# Fitting a nanobody to a GNAT family acetyltransferase

Exposed strands pose a double chemical problem: their greasy side chains favor burial, while their backbone groups need hydrogen-bond partners once water is pushed aside. This site, on a GNAT family acetyltransferase from Bacillus wiedmannii, adds nearby acidic residues to the mix. The binder is a 119-residue nanobody with three binding loops, CDR1 to CDR3. All structures and outcomes here are model predictions, untested by experiment.

Target sequence: MDAYKVKIDHVEYEVEKTLKETNGYVFLVEFAGGSQWVDEDDTREVLFECDECGRETWVEAGTWALNRGFCYSCNCDYEGG

Starting nanobody: QVQLVESGGGLVQAGGSLRLSCGASGTIYRIAQMGWYRQASGKQRELVASILDEGNTNYADSVKGRFTISRDNAKNTVYLQMNSLKPEDTAVYYCKAIDVYGEYANYYWGQGTQVTVSS

Predicted structure:
């Protein structure tokens, strides 16, 4: 999964790079003063293309959908529902 | 596995200075970012300063002009020079590092070092 944007305190920021860590992701985020690595736990939502259907989607940080790289709909199908 | 060990905390008068150090050890690939966070009693942990391996820095507004972050990439060590200390700087200071290997990352926290600034 490669994120395009994150929301932090209701403000959207561009993402330069996404790396996987044990329990989620870390993002290289563009701020006005320069880029900084940001943990998923410090973000509210993440914008990316769903790995299953290709739809561009916002998904909340800390969810199984984001962990799998799926939109909510595809994650629901993955979980059997 | 990476361990972070902070040192340099202690008791200091208002207006004084301290220098914190944090060394990383263990299996290190590339520490892309190191930083300092602090948590005062009864408050949320907050970012104080961070520094990328290419040298870009970021500071909380409350410490700009008083604190300076730096790193020694050869020793995988980050420093925080704290000048013009105020009682409101009293907190436990934690080191954080992000170690990057290919498409993966891990982040690590130190155990913290107490800084106490008296009037």

Numbering runs sequentially along each chain and follows no antibody scheme. Every substitution is made in the binder, and each variant is built on and compared with the incumbent, the best design so far.

## Tyrosine 101 to aspartate

Tyr101 in CDR3 has no steady target contact. What does changing it to aspartate do to affinity?

Result: It reduces predicted affinity, and the variant has no reliable pose. The contacts offer no explanation.

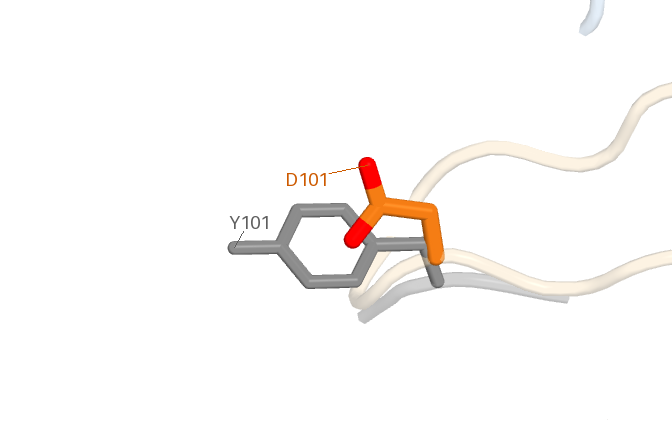
Tyrosine 101 to aspartate, with the old side chain gray and the new one orange; target residues, blue in these close-ups, are too distant to appear. Each close-up shows one of several predicted models, with close polar atoms joined by dashes; the discussion ignores those that don't recur across predictions.

## Alanine 105 to aspartate

Ala105 in CDR3 rests on target Leu19 and forms a backbone-to-backbone hydrogen bond with target Lys20. True or false: aspartate here makes a weaker binder.

Result: True, predicted binding is far weaker, with no dependable pose. A larger, charged group probably fits poorly where the backbones meet.

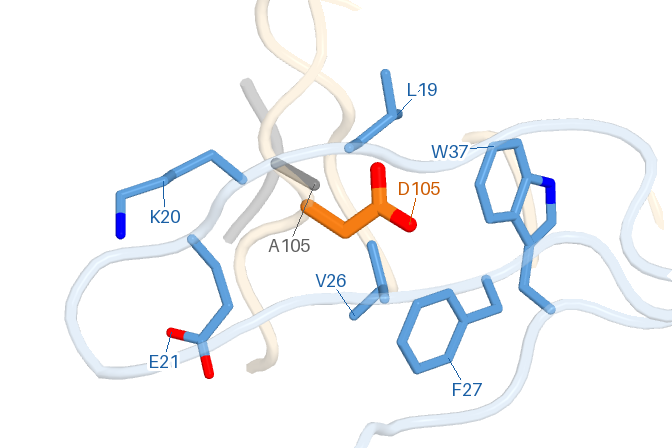
Alanine 105 to aspartate, overlaid on the earlier pose near target Leu19, Lys20 and Val26.

## Asparagine 58 to proline

Asn58 in CDR2 hydrogen-bonds to target Gln36. Would proline likely compromise the binder's hold?

Result: Yes, the modelled hold loosens, and the docking becomes uncertain. Proline cannot donate a hydrogen bond, and its ring may strain the binder's backbone.

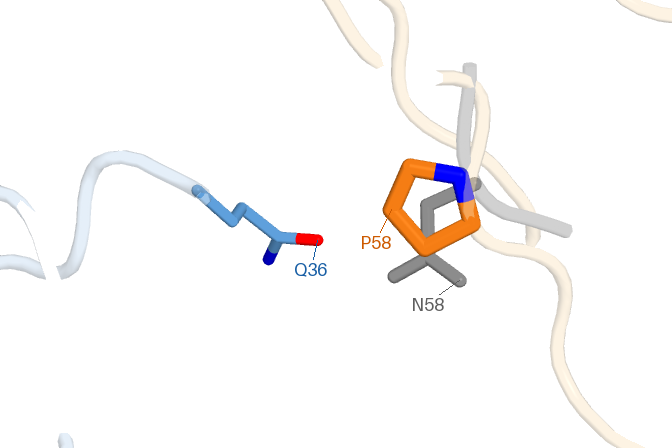
Asparagine 58 to proline, beside target Gln36.

## Tyrosine 107 to isoleucine

Tyr107 in CDR3 lies against target Glu21 and Asp39. With isoleucine there, is the variant expected to keep, gain or lose binding?

Result: It is predicted to gain binding and becomes the incumbent. Ile107 still touches Glu21 and now meets target Val26, whose nonpolar surface plausibly suits a compact, branched hydrocarbon.

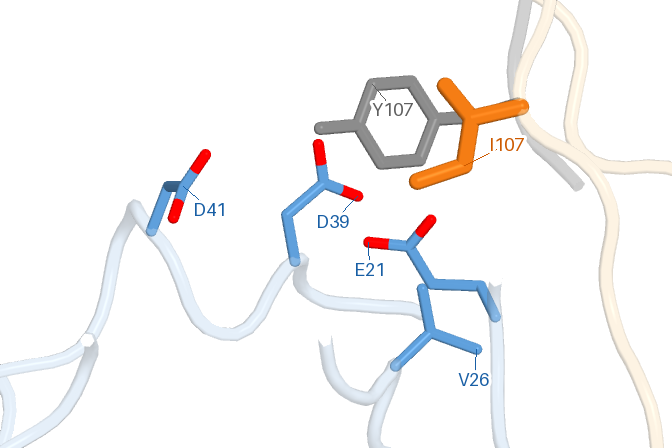
Tyrosine 107 to isoleucine, among target Glu21, Val26, Asp39 and Asp41.

## Asparagine 58 to proline, alongside Ile107

In this incumbent, Asn58 both hydrogen-bonds to target Gln36 and leans on it. How does proline change binding now?

Result: It erodes predicted binding. Pro58 still touches Gln36, but the hydrogen bonds from position 58 and binder Ser50 disappear, suggesting that the rigid ring unsettles CDR2.

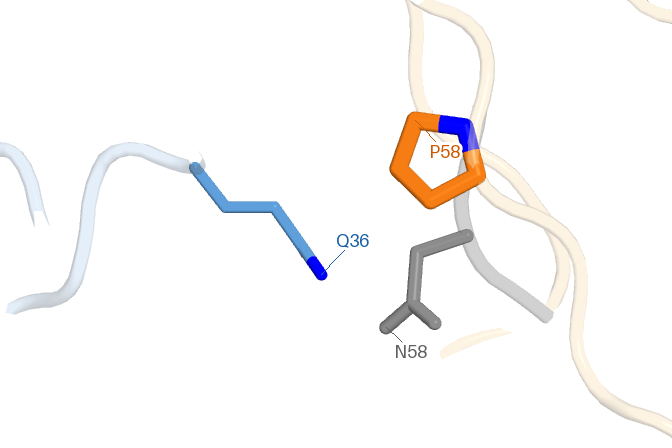
Asparagine 58 to proline in the Ile107 design, beside target Gln36.

## Isoleucine 31 to leucine

Ile31 in CDR1 makes no lasting contact with the target. What does leucine do to affinity?

Result: It leaves computed affinity about the same, and the incumbent stays. Leu31 also stays clear of the target, so swapping these isomers probably matters little.

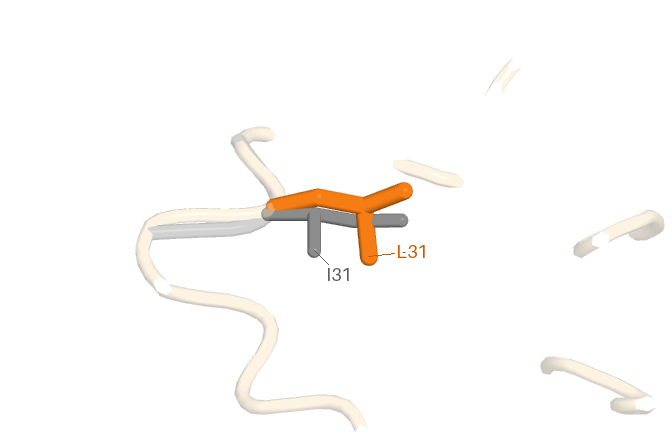
Isoleucine 31 to leucine, with no target residue near enough to draw.

## Tyrosine 104 to tryptophan

Tyr104 in CDR3 sits against target Lys20. True or false: tryptophan makes a weaker binder.

Result: False; predicted binding barely shifts, and Tyr104 is retained. Trp104 touches both Lys20 and target Glu21, but covering more of this charged surface apparently adds little.

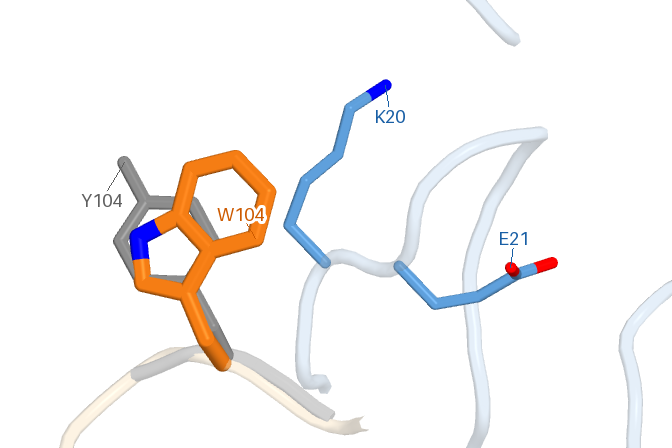
Tyrosine 104 to tryptophan, near target Lys20 and Glu21.

## Valine 100 to asparagine

Val100 in CDR3 contacts target Leu19. Would asparagine likely compromise the hold?

Result: Unlikely; the modelled hold stays about the same, and valine remains. Asn100 keeps the Leu19 contact, although binder Ser50 loses its bond to target Gln36. The position may be exposed enough to tolerate a polar group.

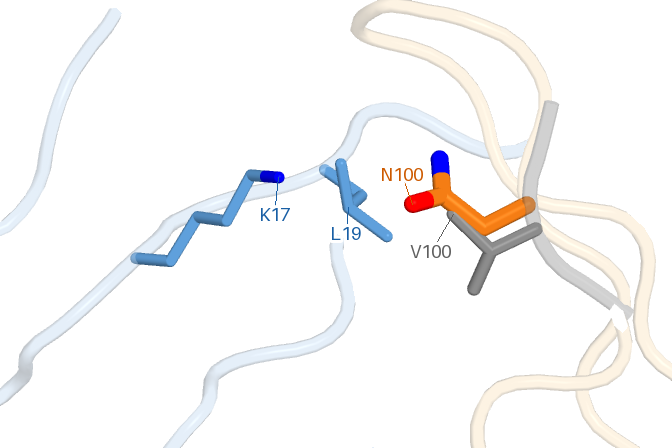
Valine 100 to asparagine, near target Lys17 and Leu19.

## Glutamine 33 to methionine

Gln33 in CDR1 lies against target Trp37 and hydrogen-bonds to its backbone. Should methionine keep, gain or lose binding?

Result: It is predicted to lose binding. Met33 preserves the packing but not the hydrogen bond, which suggests that the target strand needs a polar partner here.

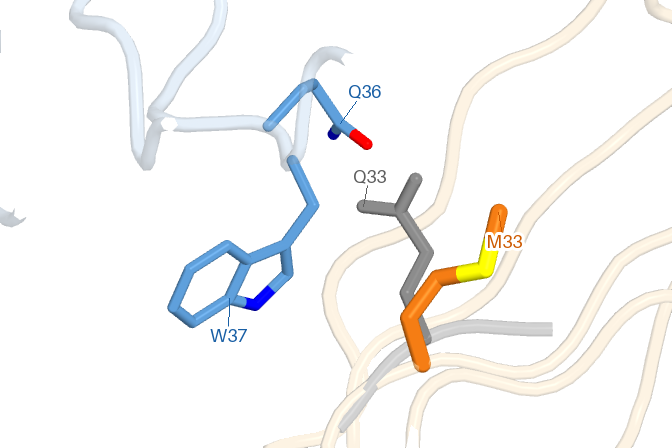
Glutamine 33 to methionine, beside target Gln36 and Trp37.

## Alanine 105 to lysine

Ala105 touches target Leu19 and pairs with the backbone of target Lys20. How does lysine in its place change binding?

Result: It severely erodes predicted binding, leaving no convincing pose. Since both charges fare badly, limited room or the cost of burying a charge is the likely cause.

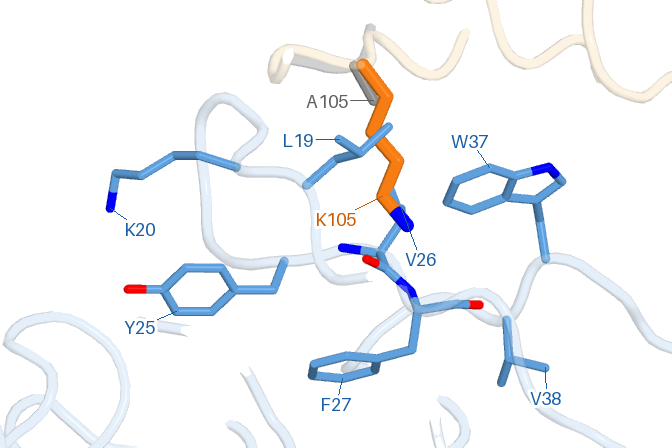
Alanine 105 to lysine, overlaid on the earlier pose near target Leu19, Val26 and Trp37.

## Isoleucine 98 to asparagine and glutamate 103 to leucine

In CDR3, Ile98 grazes target Trp37 and Asp39, while Glu103 pairs backbones with target Lys20. What do asparagine at 98 and leucine at 103 together do to affinity?

Result: They sharply reduce predicted affinity, and no trustworthy pose emerges. A polar group beside Trp37 may be costly, but either substitution could be responsible.

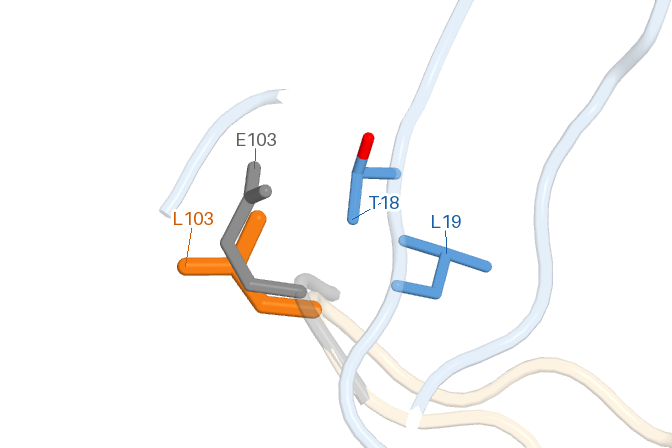
Glutamate 103 to leucine, near target Thr18 and Leu19.

## Leucine 52 to asparagine and asparagine 58 to leucine

In CDR2, Leu52 only brushes target Ser35, Gln36 and Trp37, while Asn58 touches and hydrogen-bonds to Gln36. True or false: exchanging the two side chains makes a weaker binder.

Result: False, it is predicted to bind more strongly and becomes the incumbent. Asn52 hydrogen-bonds to the Ser35 backbone, and Leu58 settles against target Phe31 and Gln36. Binder Gln33 gains packing and a hydrogen bond with Gln36, and framework Tyr37 bonds to target Asp42. The bonds from binder Ser50 to Gln36 and binder Glu103 to target Lys20 are lost. Each new side chain seems better matched to its surroundings, though neither can be credited alone.

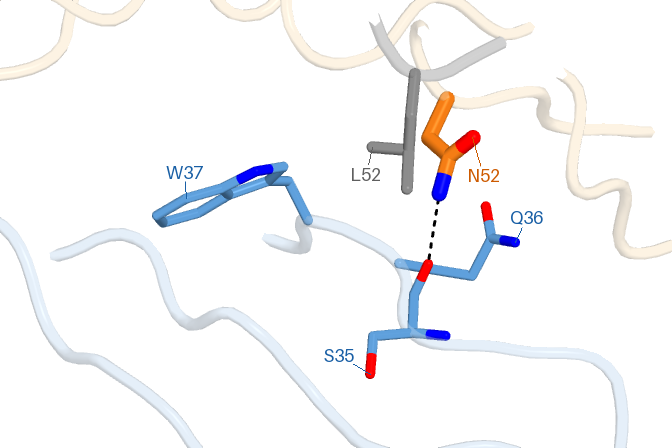
Leucine 52 to asparagine, beside target Ser35, Gln36 and Trp37.

## Asparagine 52 to tyrosine

Asn52 now hydrogen-bonds to the backbone of target Ser35. Would tyrosine likely compromise the hold?

Result: Yes, the predicted hold is far weaker, with no well-defined pose. The ring is probably too bulky and cannot reproduce the short amide's bond.

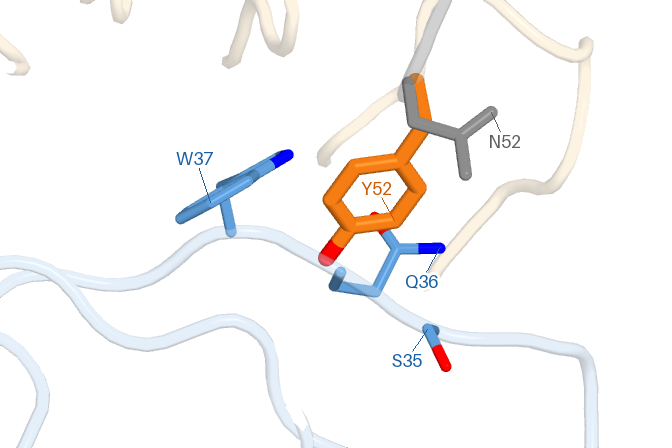
Asparagine 52 to tyrosine, overlaid on the earlier pose beside target Ser35, Gln36 and Trp37.

## Isoleucine 98 to glutamine and glycine 102 to lysine

In CDR3, Ile98 now nestles against target Val26, Trp37 and Val38, and Gly102 skims target Leu19. With glutamine at 98 and lysine at 102, should the variant keep, gain or lose binding?

Result: It is predicted to lose binding heavily, and its placement is unreliable. Glutamine may suit the nonpolar patch poorly, or the loop may need glycine's flexibility; this variant cannot separate the two.

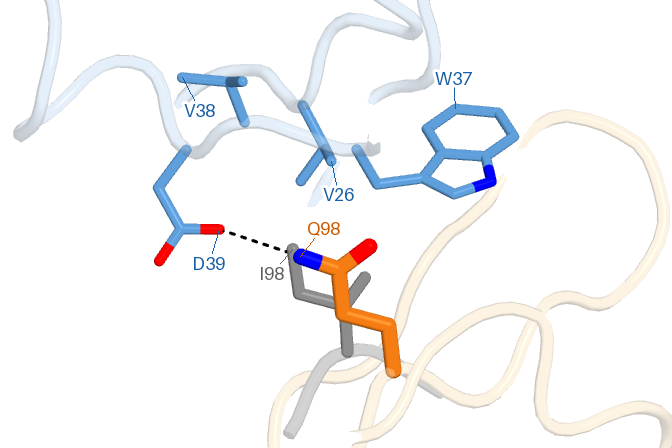
Isoleucine 98 to glutamine, among target Val26, Trp37, Val38 and Asp39.

## Glutamate 103 to aspartate

Glu103 now makes only glancing contact with target Lys17, Leu19 and Lys20. How does aspartate change binding?

Result: It leaves predicted binding much as it is, so the incumbent stands. Asp103 brushes Leu19 and Lys20, and binder Ser50 regains its bond to target Gln36. Shortening a peripheral side chain while keeping its charge seems to cost little.

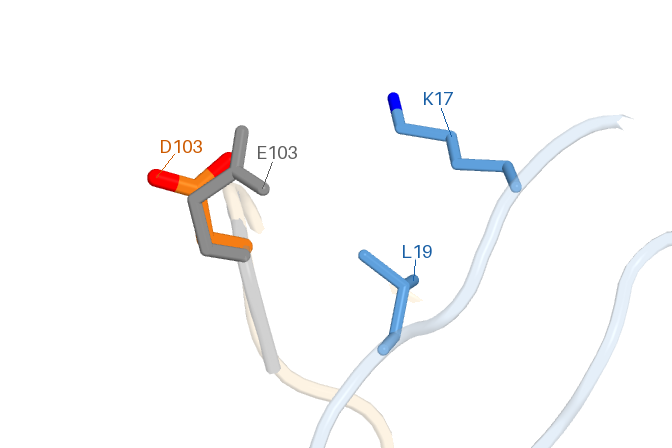
Glutamate 103 to aspartate, near target Lys17 and Leu19.

## Alanine 105 to isoleucine

Ala105 now fits against target Leu19 and Val26 while bonding to the backbone of target Lys20. What does isoleucine do to affinity?

Result: It greatly reduces predicted affinity. Ile105 reaches target Trp37 as well, and binder Ser50 bonds to target Gln36, but the Lys20 backbone bond goes. Binder Ala32 loses Trp37, Ile98 loses Val26, and Lys96 loses its salt bridge to target Asp42. With acidic, basic and nonpolar replacements all faring badly, size is the likeliest common cause.

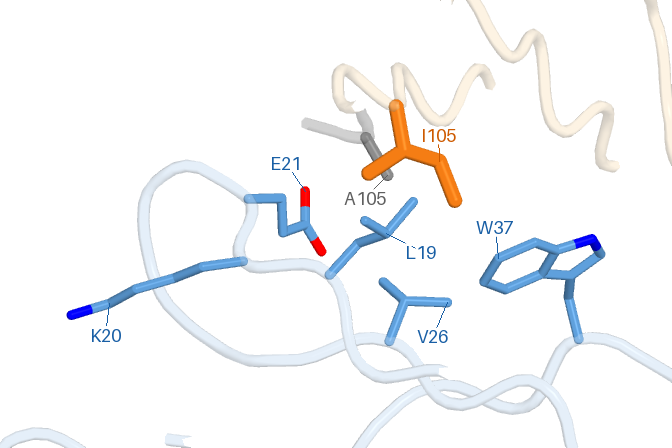
Alanine 105 to isoleucine, among target Leu19, Lys20, Val26 and Trp37.

## Glutamine 33 to alanine and lysine 96 to asparagine

Gln33 touches and hydrogen-bonds to both target Gln36 and Trp37, the latter at its backbone. Lys96 in CDR3 forms salt bridges with target Asp39 and Asp42. True or false: alanine at 33 with asparagine at 96 makes a weaker binder.

Result: True, predicted binding weakens. Ala33 keeps only its Trp37 packing, and Asn96 has no steady contact. Binder Asn56 gains a bond to the backbone of target Ser35, but binder Ile98 and Ala105 leave target Val26, and Val100 leaves Trp37. The lost polar links probably matter, in unknown shares.

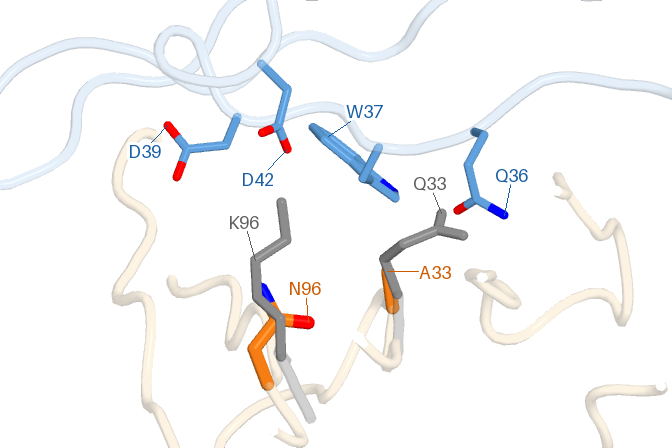
Glutamine 33 to alanine and lysine 96 to asparagine, near target Gln36, Trp37, Asp39 and Asp42.

## Asparagine 56 to aspartate

Asn56 in CDR2 rests on target Gly34, and its backbone hydrogen-bonds to target Gln36. Would aspartate likely compromise the hold?

Result: Unlikely; the modelled hold tightens, and this variant becomes the incumbent. Asp56 keeps both contacts, and binder Ser50 regains its bond to Gln36. That bond has also come and gone without benefit or harm, so the contacts do not fully explain the gain.

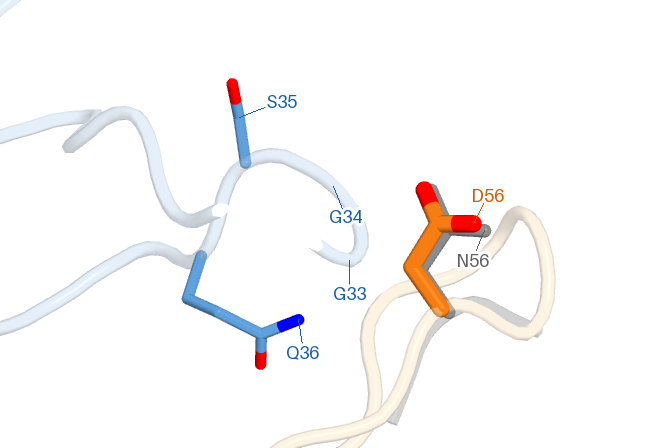
Asparagine 56 to aspartate, beside target Gly33, Gly34, Ser35 and Gln36.

## Asparagine 52 to serine

Asn52 still hydrogen-bonds to the backbone of target Ser35. Should serine keep, gain or lose binding?

Result: It is predicted to lose binding, so asparagine stays. Ser52 merely grazes Ser35 and target Gln36, and binder Ser50 loses its Gln36 bond. Serine is probably too short to make asparagine's backbone bond.

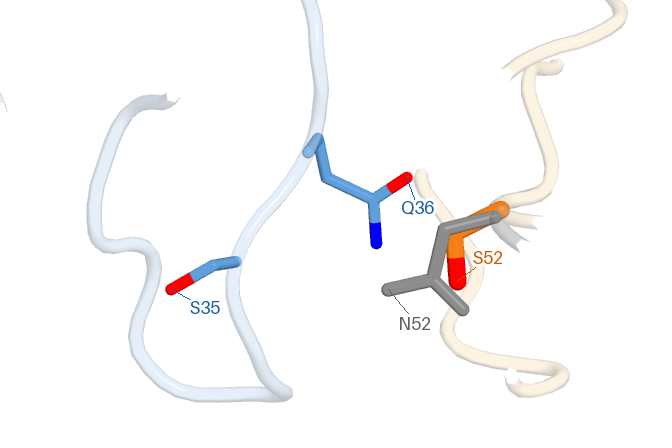
Asparagine 52 to serine, beside target Ser35 and Gln36.

## The resulting design

The best design carries tyrosine 107 to isoleucine, leucine 52 to asparagine, asparagine 58 to leucine and asparagine 56 to aspartate. Its interface is confidently modelled, and its predicted binding is far better than the starting nanobody's.

Final nanobody: QVQLVESGGGLVQAGGSLRLSCGASGTIYRIAQMGWYRQASGKQRELVASINDEGDTLYADSVKGRFTISRDNAKNTVYLQMNSLKPEDTAVYYCKAIDVYGEYANIYWGQGTQVTVSS

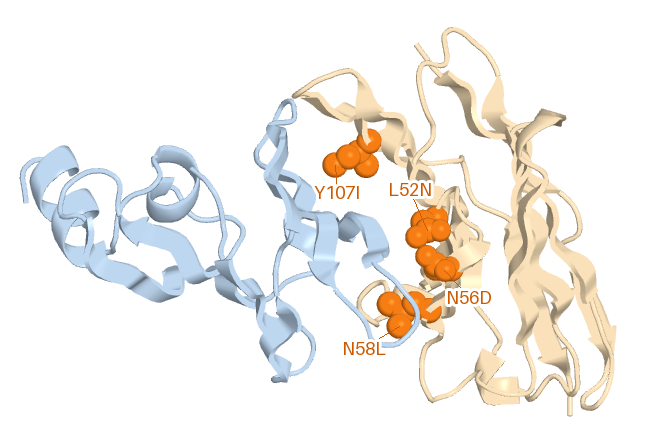
The whole final complex, with the target pale blue, the binder pale orange and the side chains that differ from the start as orange spheres.

## What this target wants from a binder

The predictions favor compact nonpolar side chains over target Leu19, Val26 and Trp37, supplied by binder Ile98, Ala105 and Ile107. Position 105 does best as alanine, whose small size appears to permit backbone pairing with target Lys20.

Along target Ser35 to Trp37, they favor polar partners of the right length: binder Gln33 and Asn52, with Asp56 alongside and Leu58 covering target Phe31. The target's acidic patch is met by binder Lys96 at Asp39 and Asp42, and by framework Arg45 at Asp41 and Tyr37 at Asp42, although none of these is varied alone.

Binder positions 31, 100, 103 and 104 tolerate the single substitutions tried. The predictions argue against larger residues at 105, proline at 58, tyrosine or serine at 52, methionine at 33 and aspartate at 101. Polar residues at 98 also look risky, though they appear only in paired substitutions.